# Nanobody mutations against a helix-turn-helix protein

The target is a helix-turn-helix protein.

Target sequence: MATTPSALPEAVLAAISAGKNIIRAYREHLGYAIEDVAVTSGLTVEEIELIETGHRFDKGYRDRLARALGLPEGTFVEDSDIPDAA

Starting nanobody, numbered sequentially along the chain: QVQLVESGGGLVQAGGTLKLSCAASGSGARILIMAWYRQAPGKQRELVASITDSGRTYYADSVKGRFTISKDNAENTLYLRMNSLKPEDTAVYYCKALFDHGTRFRFYWGQGTQVTVSS

Structure prediction before any mutation:
């Protein structure tokens, strides 16, 4: 019975498990408003809102958000990002 | 290649019980969250229940007290026991999992299993 600490903060995992978008969960955990992330990412508030509510799936935008949150590009991968023969 | 395969759906009378299963295969990566979603015709997909690697659970208000989520870590299998089923529970039920692949986190979806509750 091995327990391994989660790579995500516990509060972020709890929020995601209750249905929150992972990017939003991380941003809120770090204490950033959307406006703060807009400045550092170069995205508009509207673009970020659309990504966090699931209405936009642009990989480049998700990578810019990861960088703005201090995370490596590729941190937020979606099924649609990978050309899978399913 | 990760696959999530749901099973256990079917037709049941109101008040009945079903147990859904979701088997995860294709990766040794750690699974951080497993969840059940459902989608009724003409509606958006909604979260039904989730369970984290540490065992923390969440239930939507509409199923609380009637549904129980659980998992078998040795088999990477997620379960949903559904009691006191209502016609409003009729939907396609989807398994969703969040995997930690090291430097990235990735969600996967199953193909769904139909649950039909007759009045």
């Amino acid at each position: 019975m091995a327990t391994t600490p989660s790579a995500l903060p516990e509060a972020v995992l709890a929020a995601i498990s209750a249905g929150k978008n992972i990017i939003r969960a991380y941003r809120e955990h770090l204490g950033y408003a959307i406006e703060d992330v807009a400045v550092t990412s170069g995205l508009t508030v509207e673009e970020i809102e659309l990504i966090e509510t699931g209405h936009r799936f642009d990989k480049g935008y998700r990578d810019r958000l990861a960088r703005a949150l201090g995370l490596p590009e590729g941190t937020f991968v979606e099924d649609s990002d990978i050309p899978d023969a399913a | 290649q990760v696959q999530l395969v749901e099973s256990g759906g079917g037709l049941v009378q109101a008040g009945g019980t079903l147990k859904l299963s979701c088997a995860a295969s294709g990766s040794g990566a750690r699974i951080l969250i497993m969840a059940w979603y459902r989608q009724a015709p003409g509606k958006q997909r909604e979260l039904v229940a989730s369970i984290t690697d540490s065992g923390r659970t969440y239930y939507a208000d509409s199923v609380k007290g009637r549904f129980t989520i659980s998992k078998d870590n040795a088999e990477n299998t997620l379960y949903l026991r559904m009691n006191s089923l209502k016609p409003e529970d009729t939907a396609v039920y989807y398994c969703k999992a969040l995997f930690d692949h090291g430097t990235r986190f990735r969600f996967y979806w199953g193909q769904g299993t139909q649950v039909t509750v007759s009045s």

Every structure and outcome here is a computed prediction, and none has been confirmed by experiment.

## 1. Tyr58 and Phe105

For binding the target, serine in place of Tyr58 with valine in place of Phe105 is predicted to be highly detrimental. In the starting binder, Tyr58 of CDR2 rests on the target's Ala18. Phe105 of CDR3 lies against target loop residues Ala7, Leu8 and Thr75, and its backbone hydrogen-bonds to those of Thr75 and Val77. The mutant cannot be placed reliably, and either lost ring could be responsible.

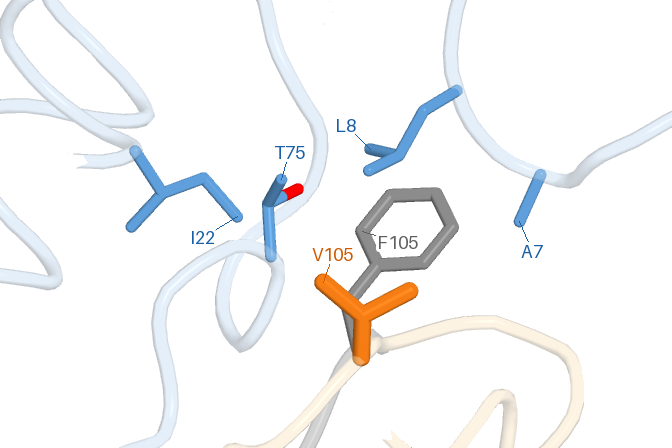
Valine in place of Phe105 near Ala7, Leu8, Ile22 and Thr75, with the old side chain gray, the new one orange and target residues blue. Dashes in these pictures mark polar contacts in a single prediction; the discussion ignores those that don't recur across predictions.

## 2. Phe107

The variant with tyrosine in place of Phe107 is modelled as neither a better nor a worse binder than the running best, still the starting nanobody. This CDR3 phenylalanine sits on the target's helical Ile16 and Ile22. Tyrosine only grazes them, along with Val77, Glu78 and Asp79. The hydroxyl seems tolerated, but we keep phenylalanine.

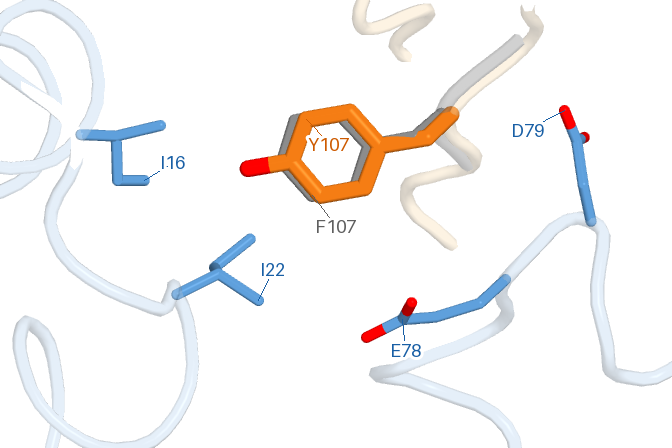
Tyrosine in place of Phe107, with target Ile16, Ile22, Glu78 and Asp79.

## 3. Arg30 and Phe107

Alanine in place of Arg30 and valine in place of Phe107 yield a looser predicted binder, with no dependable docking position. Arg30, in CDR1, has no lasting contact with the target, so I suspect valine is too short to cover the target's Ile16 and Ile22, though the pair does not isolate that.

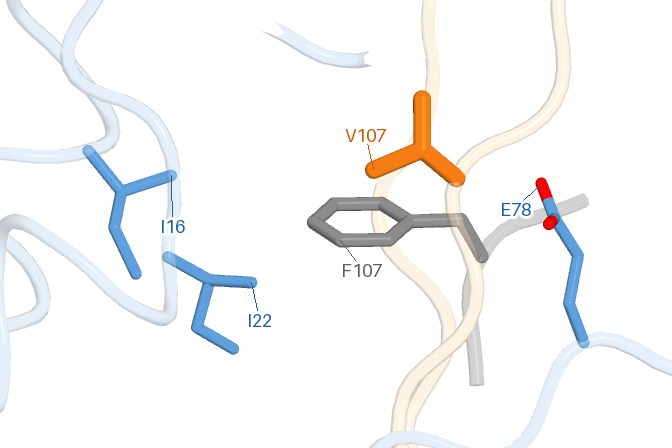
Valine in place of Phe107, with target Ile16, Ile22 and Glu78.

## 4. Phe105

Aspartate in place of Phe105 is expected to be very harmful to binding, and the complex no longer has a convincing arrangement. Here the position changes alone. A small, charged carboxylate is probably a poor substitute for a ring against the target's Ala7, Leu8 and Thr75, because burying it means shedding water with little in return.

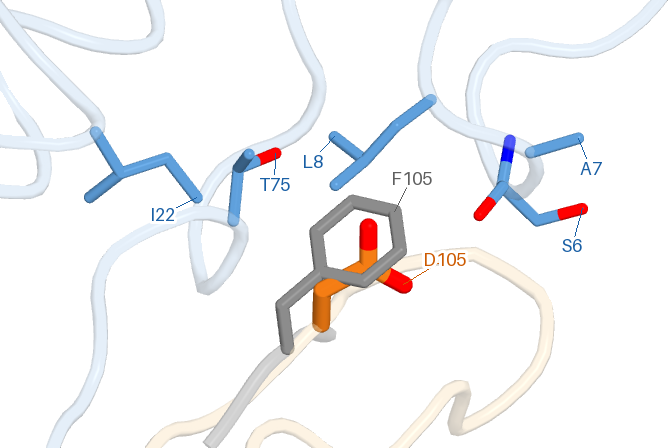
Aspartate in place of Phe105, with target Ser6, Ala7, Leu8, Ile22 and Thr75.

## 5. Tyr58

With phenylalanine in place of Tyr58, the design looks level with the running best in predicted binding. Both rings lie on the target's Ala18, suggesting that the hydroxyl contributes little. Tyrosine stays.

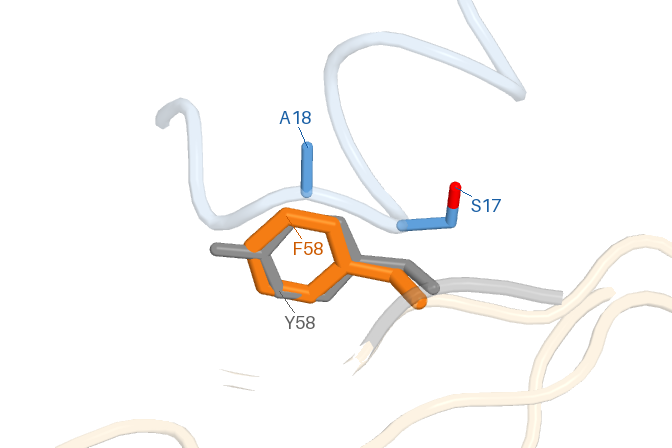
Phenylalanine in place of Tyr58, with target Ser17 and Ala18.

## 6. Tyr58 and Arg106

Isoleucine in place of Tyr58, together with tyrosine in place of Arg106, gives a far looser computed binder with no trustworthy pose. Arg106, in CDR3, lies along the target's Val77 and Ile82 and forms a salt bridge with Asp79, which tyrosine cannot reproduce. The ring over the target's Ala18 goes too, so the two effects cannot be separated.

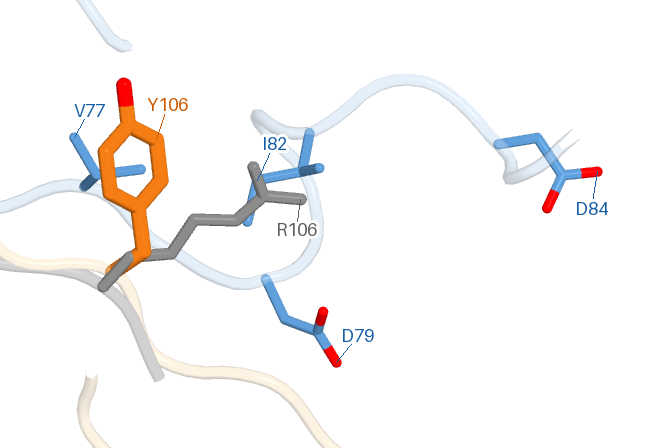
Tyrosine in place of Arg106, with target Val77, Asp79, Ile82 and Asp84.

## 7. Ser50

Tyrosine in place of Ser50 is predicted to be severely detrimental to binding. This CDR2 serine nestles against the target's helical Ser17 and hydrogen-bonds to its backbone. The mutant has no reliable placement, most likely because a large ring cannot fit where the partners approach so closely.

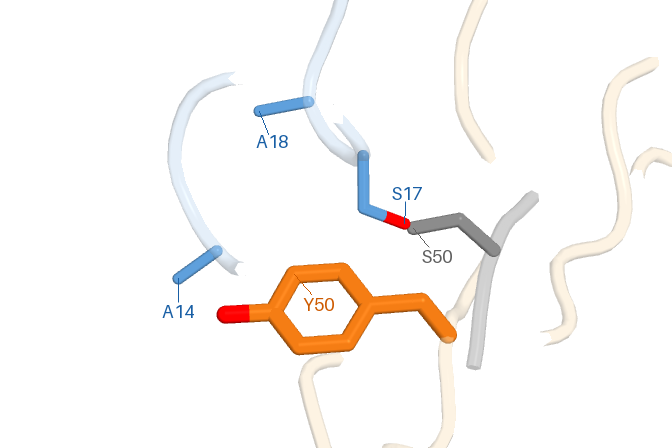
Tyrosine in place of Ser50, with target Ala14, Ser17 and Ala18.

## 8. Tyr58 and Phe105

The variant with arginine in place of Tyr58 and asparagine in place of Phe105 is modelled as a much worse binder than the running best. Polar groups replace the rings on the target's Ala18 and its Ala7, Leu8 and Thr75 patch, and the docking becomes uncertain. This fits the aspartate result at 105, although the arginine may contribute.

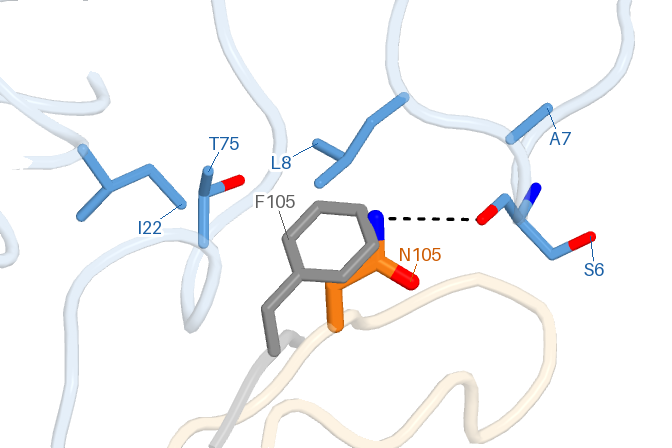
Asparagine in place of Phe105, with target Ser6, Ala7, Leu8, Ile22 and Thr75.

## 9. Ser50 and Arg104

Glutamate in place of Ser50 and lysine in place of Arg104 produce a far weaker predicted binder, without a credible pose. Arg104, in CDR3, leans on the target's Thr75, and lysine is a conservative replacement. Glutamate is my likelier suspect, since it brings bulk and charge to the close contact with the target's Ser17, but it is not tested alone.

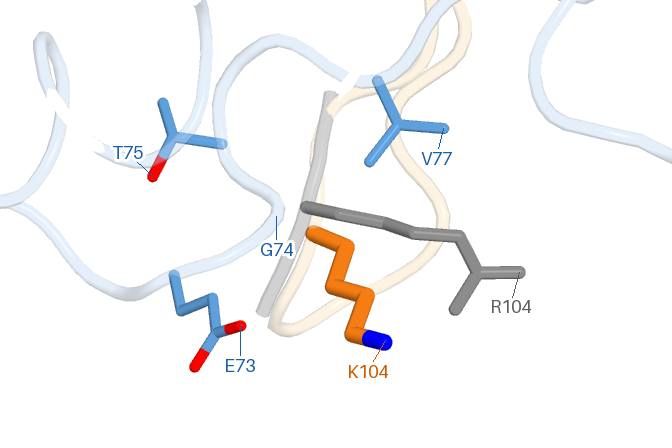
Lysine in place of Arg104, with target Glu73, Gly74, Thr75 and Val77.

## 10. Thr52 and Asp53

As far as predicted binding goes, isoleucine in place of both Thr52 and Asp53 is beneficial. In CDR2, Thr52 only brushed the target's Ser17, and Asp53 made no persistent contact. Now Ile52 settles against the target's Glu10 and Leu13, while Ile53 just reaches Leu13.

Elsewhere, the binder's Ser54 gains a hydrogen bond to target Glu10, and its Leu98 meets target Ile22. The binder gives up Leu32's contact with Leu8 and Arg56's salt bridge to Glu10. Better nonpolar coverage of the helix plausibly outweighs these losses, though neither isoleucine can be credited alone. Both are carried forward in the new running best.

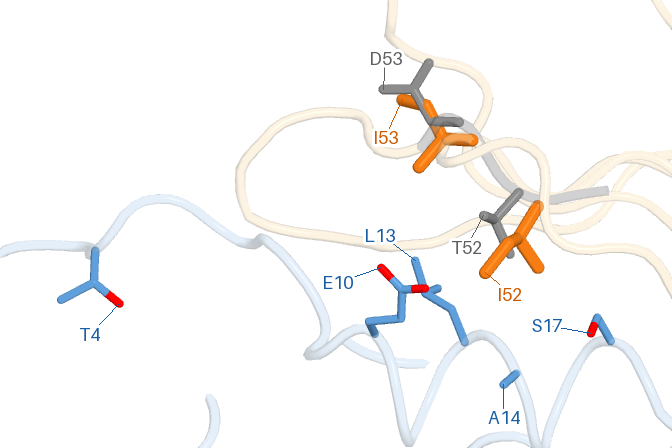
Isoleucine in place of Thr52 and Asp53, with target Thr4, Glu10, Leu13, Ala14 and Ser17.

## 11. Tyr58 and Arg106

With arginine in place of Tyr58 and leucine in place of Arg106, the prediction is for a worse binder than the running best. The new side chains still meet the target's Ala18 and Val77, respectively. However, the binder's Leu98 leaves target Ile22, and Phe105 loses its backbone hydrogen bond to Val77. CDR3 appears less well seated, and the return of the salt bridge from binder Arg56 to target Glu10 does not make up the deficit.

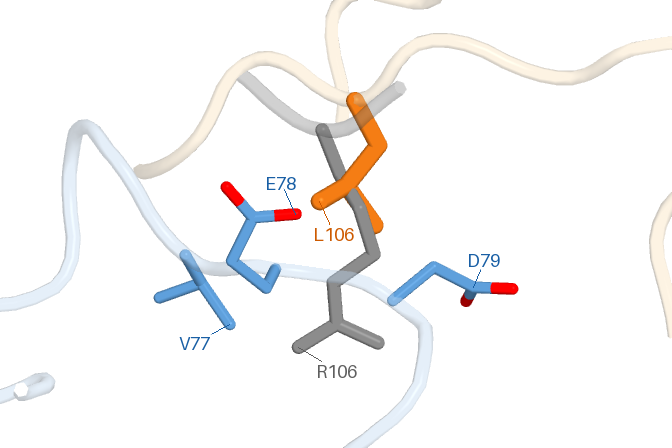
Leucine in place of Arg106, with target Val77, Glu78 and Asp79.

## 12. Arg104

Leucine in place of Arg104 yields a binder computed to be equivalent to the running best. Either side chain rests on the target's Thr75, so this contact apparently needs no positive charge. Arginine is retained.

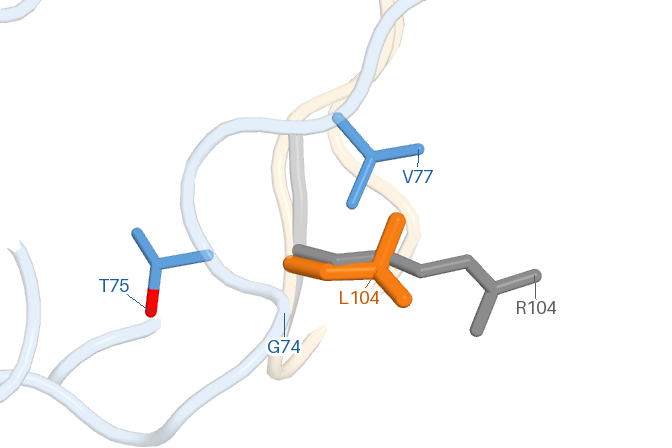
Leucine in place of Arg104, with target Gly74, Thr75 and Val77.

## 13. Gly102

Proline in place of Gly102 is expected to be detrimental to binding. This CDR3 glycine only skims the target's Ser6, and proline makes no regular contact. More telling are the losses nearby: the binder's Leu98 comes off target Ile22, and both Phe105's backbone hydrogen bond and Arg106's contact with target Val77 disappear. Proline's restricted backbone may bend the loop away from its preferred shape.

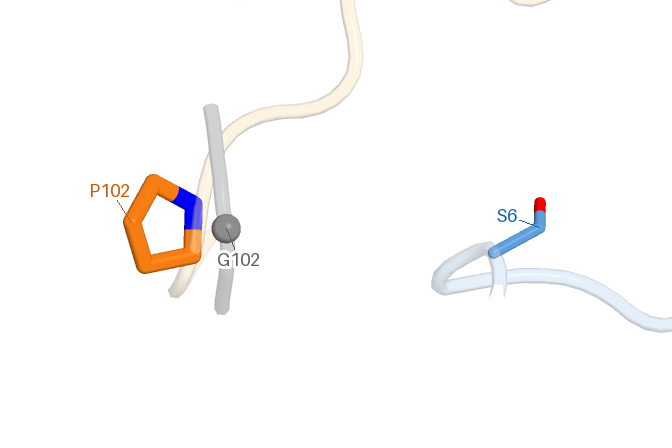
Proline in place of Gly102, with target Ser6.

## 14. Ser54 and Tyr58

The variant with asparagine in place of Ser54 and methionine in place of Tyr58 looks, in prediction, like a poorer binder than the running best. Asparagine keeps the hydrogen bond to the target's Glu10 and methionine still covers Ala18, but the binder's Ile52 loses contact with Glu10. A shift in CDR2 or the missing ring could explain the decline.

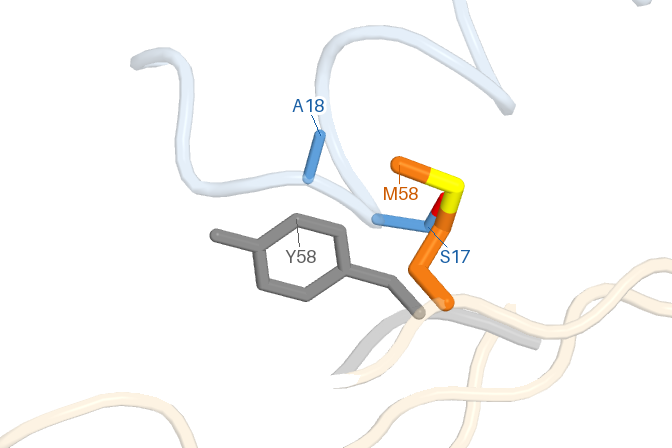
Methionine in place of Tyr58, with target Ser17 and Ala18.

## 15. Ile33 and Phe107

Arginine in place of Ile33 and leucine in place of Phe107 yield a much looser predicted binder, whose position on the target is unresolved. Ile33, in CDR1, fits against the target's Leu13, Ile16 and Ser17, a largely nonpolar surface that should suit a long, charged side chain badly. The ring on the target's Ile16 and Ile22 is also removed, so both mutations may matter.

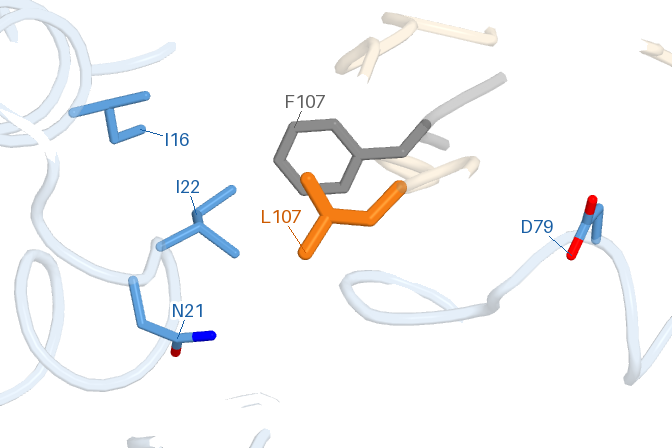
Leucine in place of Phe107, with target Ile16, Asn21, Ile22 and Asp79.

## 16. Gly102

For binding the target, arginine in place of Gly102 is predicted to be beneficial. Glycine's slight contact with the target's Ser6 goes, and arginine finds no stable partner. The binder's Arg106 picks up target Ile82, while Arg104 leaves Thr75, Phe105 leaves Ser6, and Trp109 loses a backbone hydrogen bond to Asp79.

These contacts do not explain the gain. An effect on loop shape, or a general attraction to this acidic target, is possible. Arg102 joins the two isoleucines in the running best.

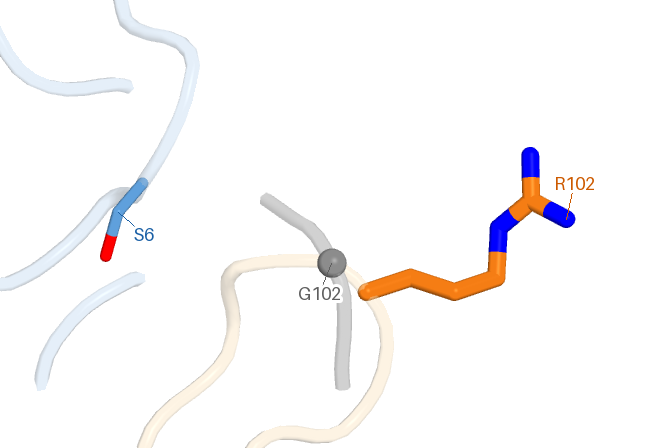
Arginine in place of Gly102, with target Ser6.

## 17. Phe99

With valine in place of Phe99, modelled binding is neither better nor worse than for the running best. Neither side chain at this CDR3 position consistently reaches the target. The binder's neighboring Leu98 gains a contact with target Ile16, to no evident advantage, and Phe99 stays.

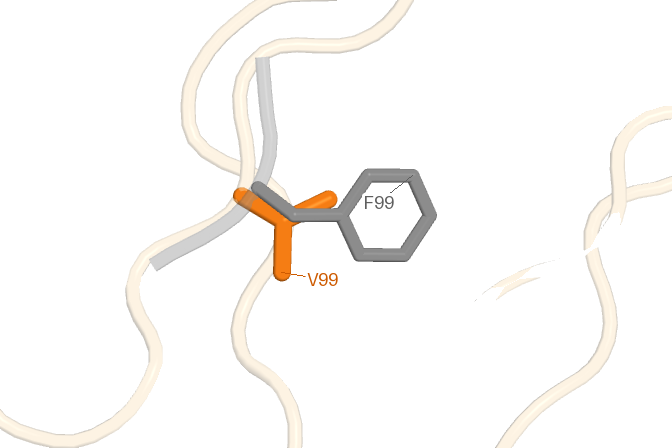
Valine in place of Phe99, with no target residue near enough to be drawn.

## 18. His101 and Thr103

Aspartate in place of His101 and glycine in place of Thr103 give a binder predicted to match the running best. Position 101 stays clear of the target with either residue. Thr103 grazes the target's Ala7 and Thr75, and glycine only Thr75. These CDR3 side chains seem peripheral, and neither mutation is kept.

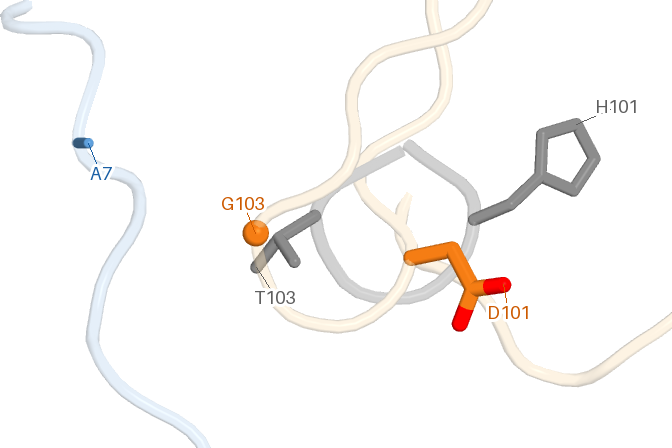
Glycine in place of Thr103 and aspartate in place of His101, with target Ala7.

## The final design and what the target wants

The best overall is design 16, with isoleucine in place of Thr52 and Asp53 and arginine in place of Gly102. It is predicted to bind far better than the starting nanobody, although its modelled interface is only moderately certain.

Final sequence: QVQLVESGGGLVQAGGTLKLSCAASGSGARILIMAWYRQAPGKQRELVASIIISGRTYYADSVKGRFTISKDNAENTLYLRMNSLKPEDTAVYYCKALFDHRTRFRFYWGQGTQVTVSS

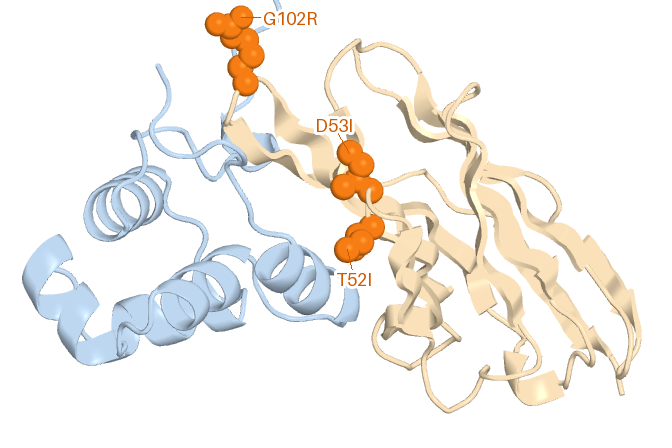
The whole final complex, with the target pale blue, the binder pale orange and the side chains that differ from the start as orange spheres.

Along the target helix from Glu10 to Ala18, the predictions favor nonpolar coverage with a few well-placed hydrogen bonds. The binder's Leu32, Ile33 and Ile52 gather around target Leu13, with the benefit of Ile52 seen only alongside Ile53. Framework Leu47 and a ring at 58, either tyrosine or phenylalanine, cover target Ala18. The binder's small Ser50 bonds to the backbone of target Ser17, and its Ser54 to Glu10, whereas a salt bridge to Glu10 appears dispensable.

In CDR3, the predictions favor phenylalanine at 105, against the target's Ala7, Leu8, Ile22 and Thr75, with its backbone paired to Thr75 and Val77. An aromatic residue at 107 suits target Ile16 and Ile22, with binder Leu98 beside it. Arginine suits 106, where the final design contacts target Val77 and Ile82 and forms a salt bridge with Asp79. Arginine is also favored at 102, for unclear reasons, while 99, 101, 103 and 104 tolerate the replacements tried.

The predictions argue most directly against bulk at binder position 50, aspartate at 105 and proline at 102. Paired mutations also caution against charge at 33, replacing Arg106, and giving up the rings at 58, 105 and 107.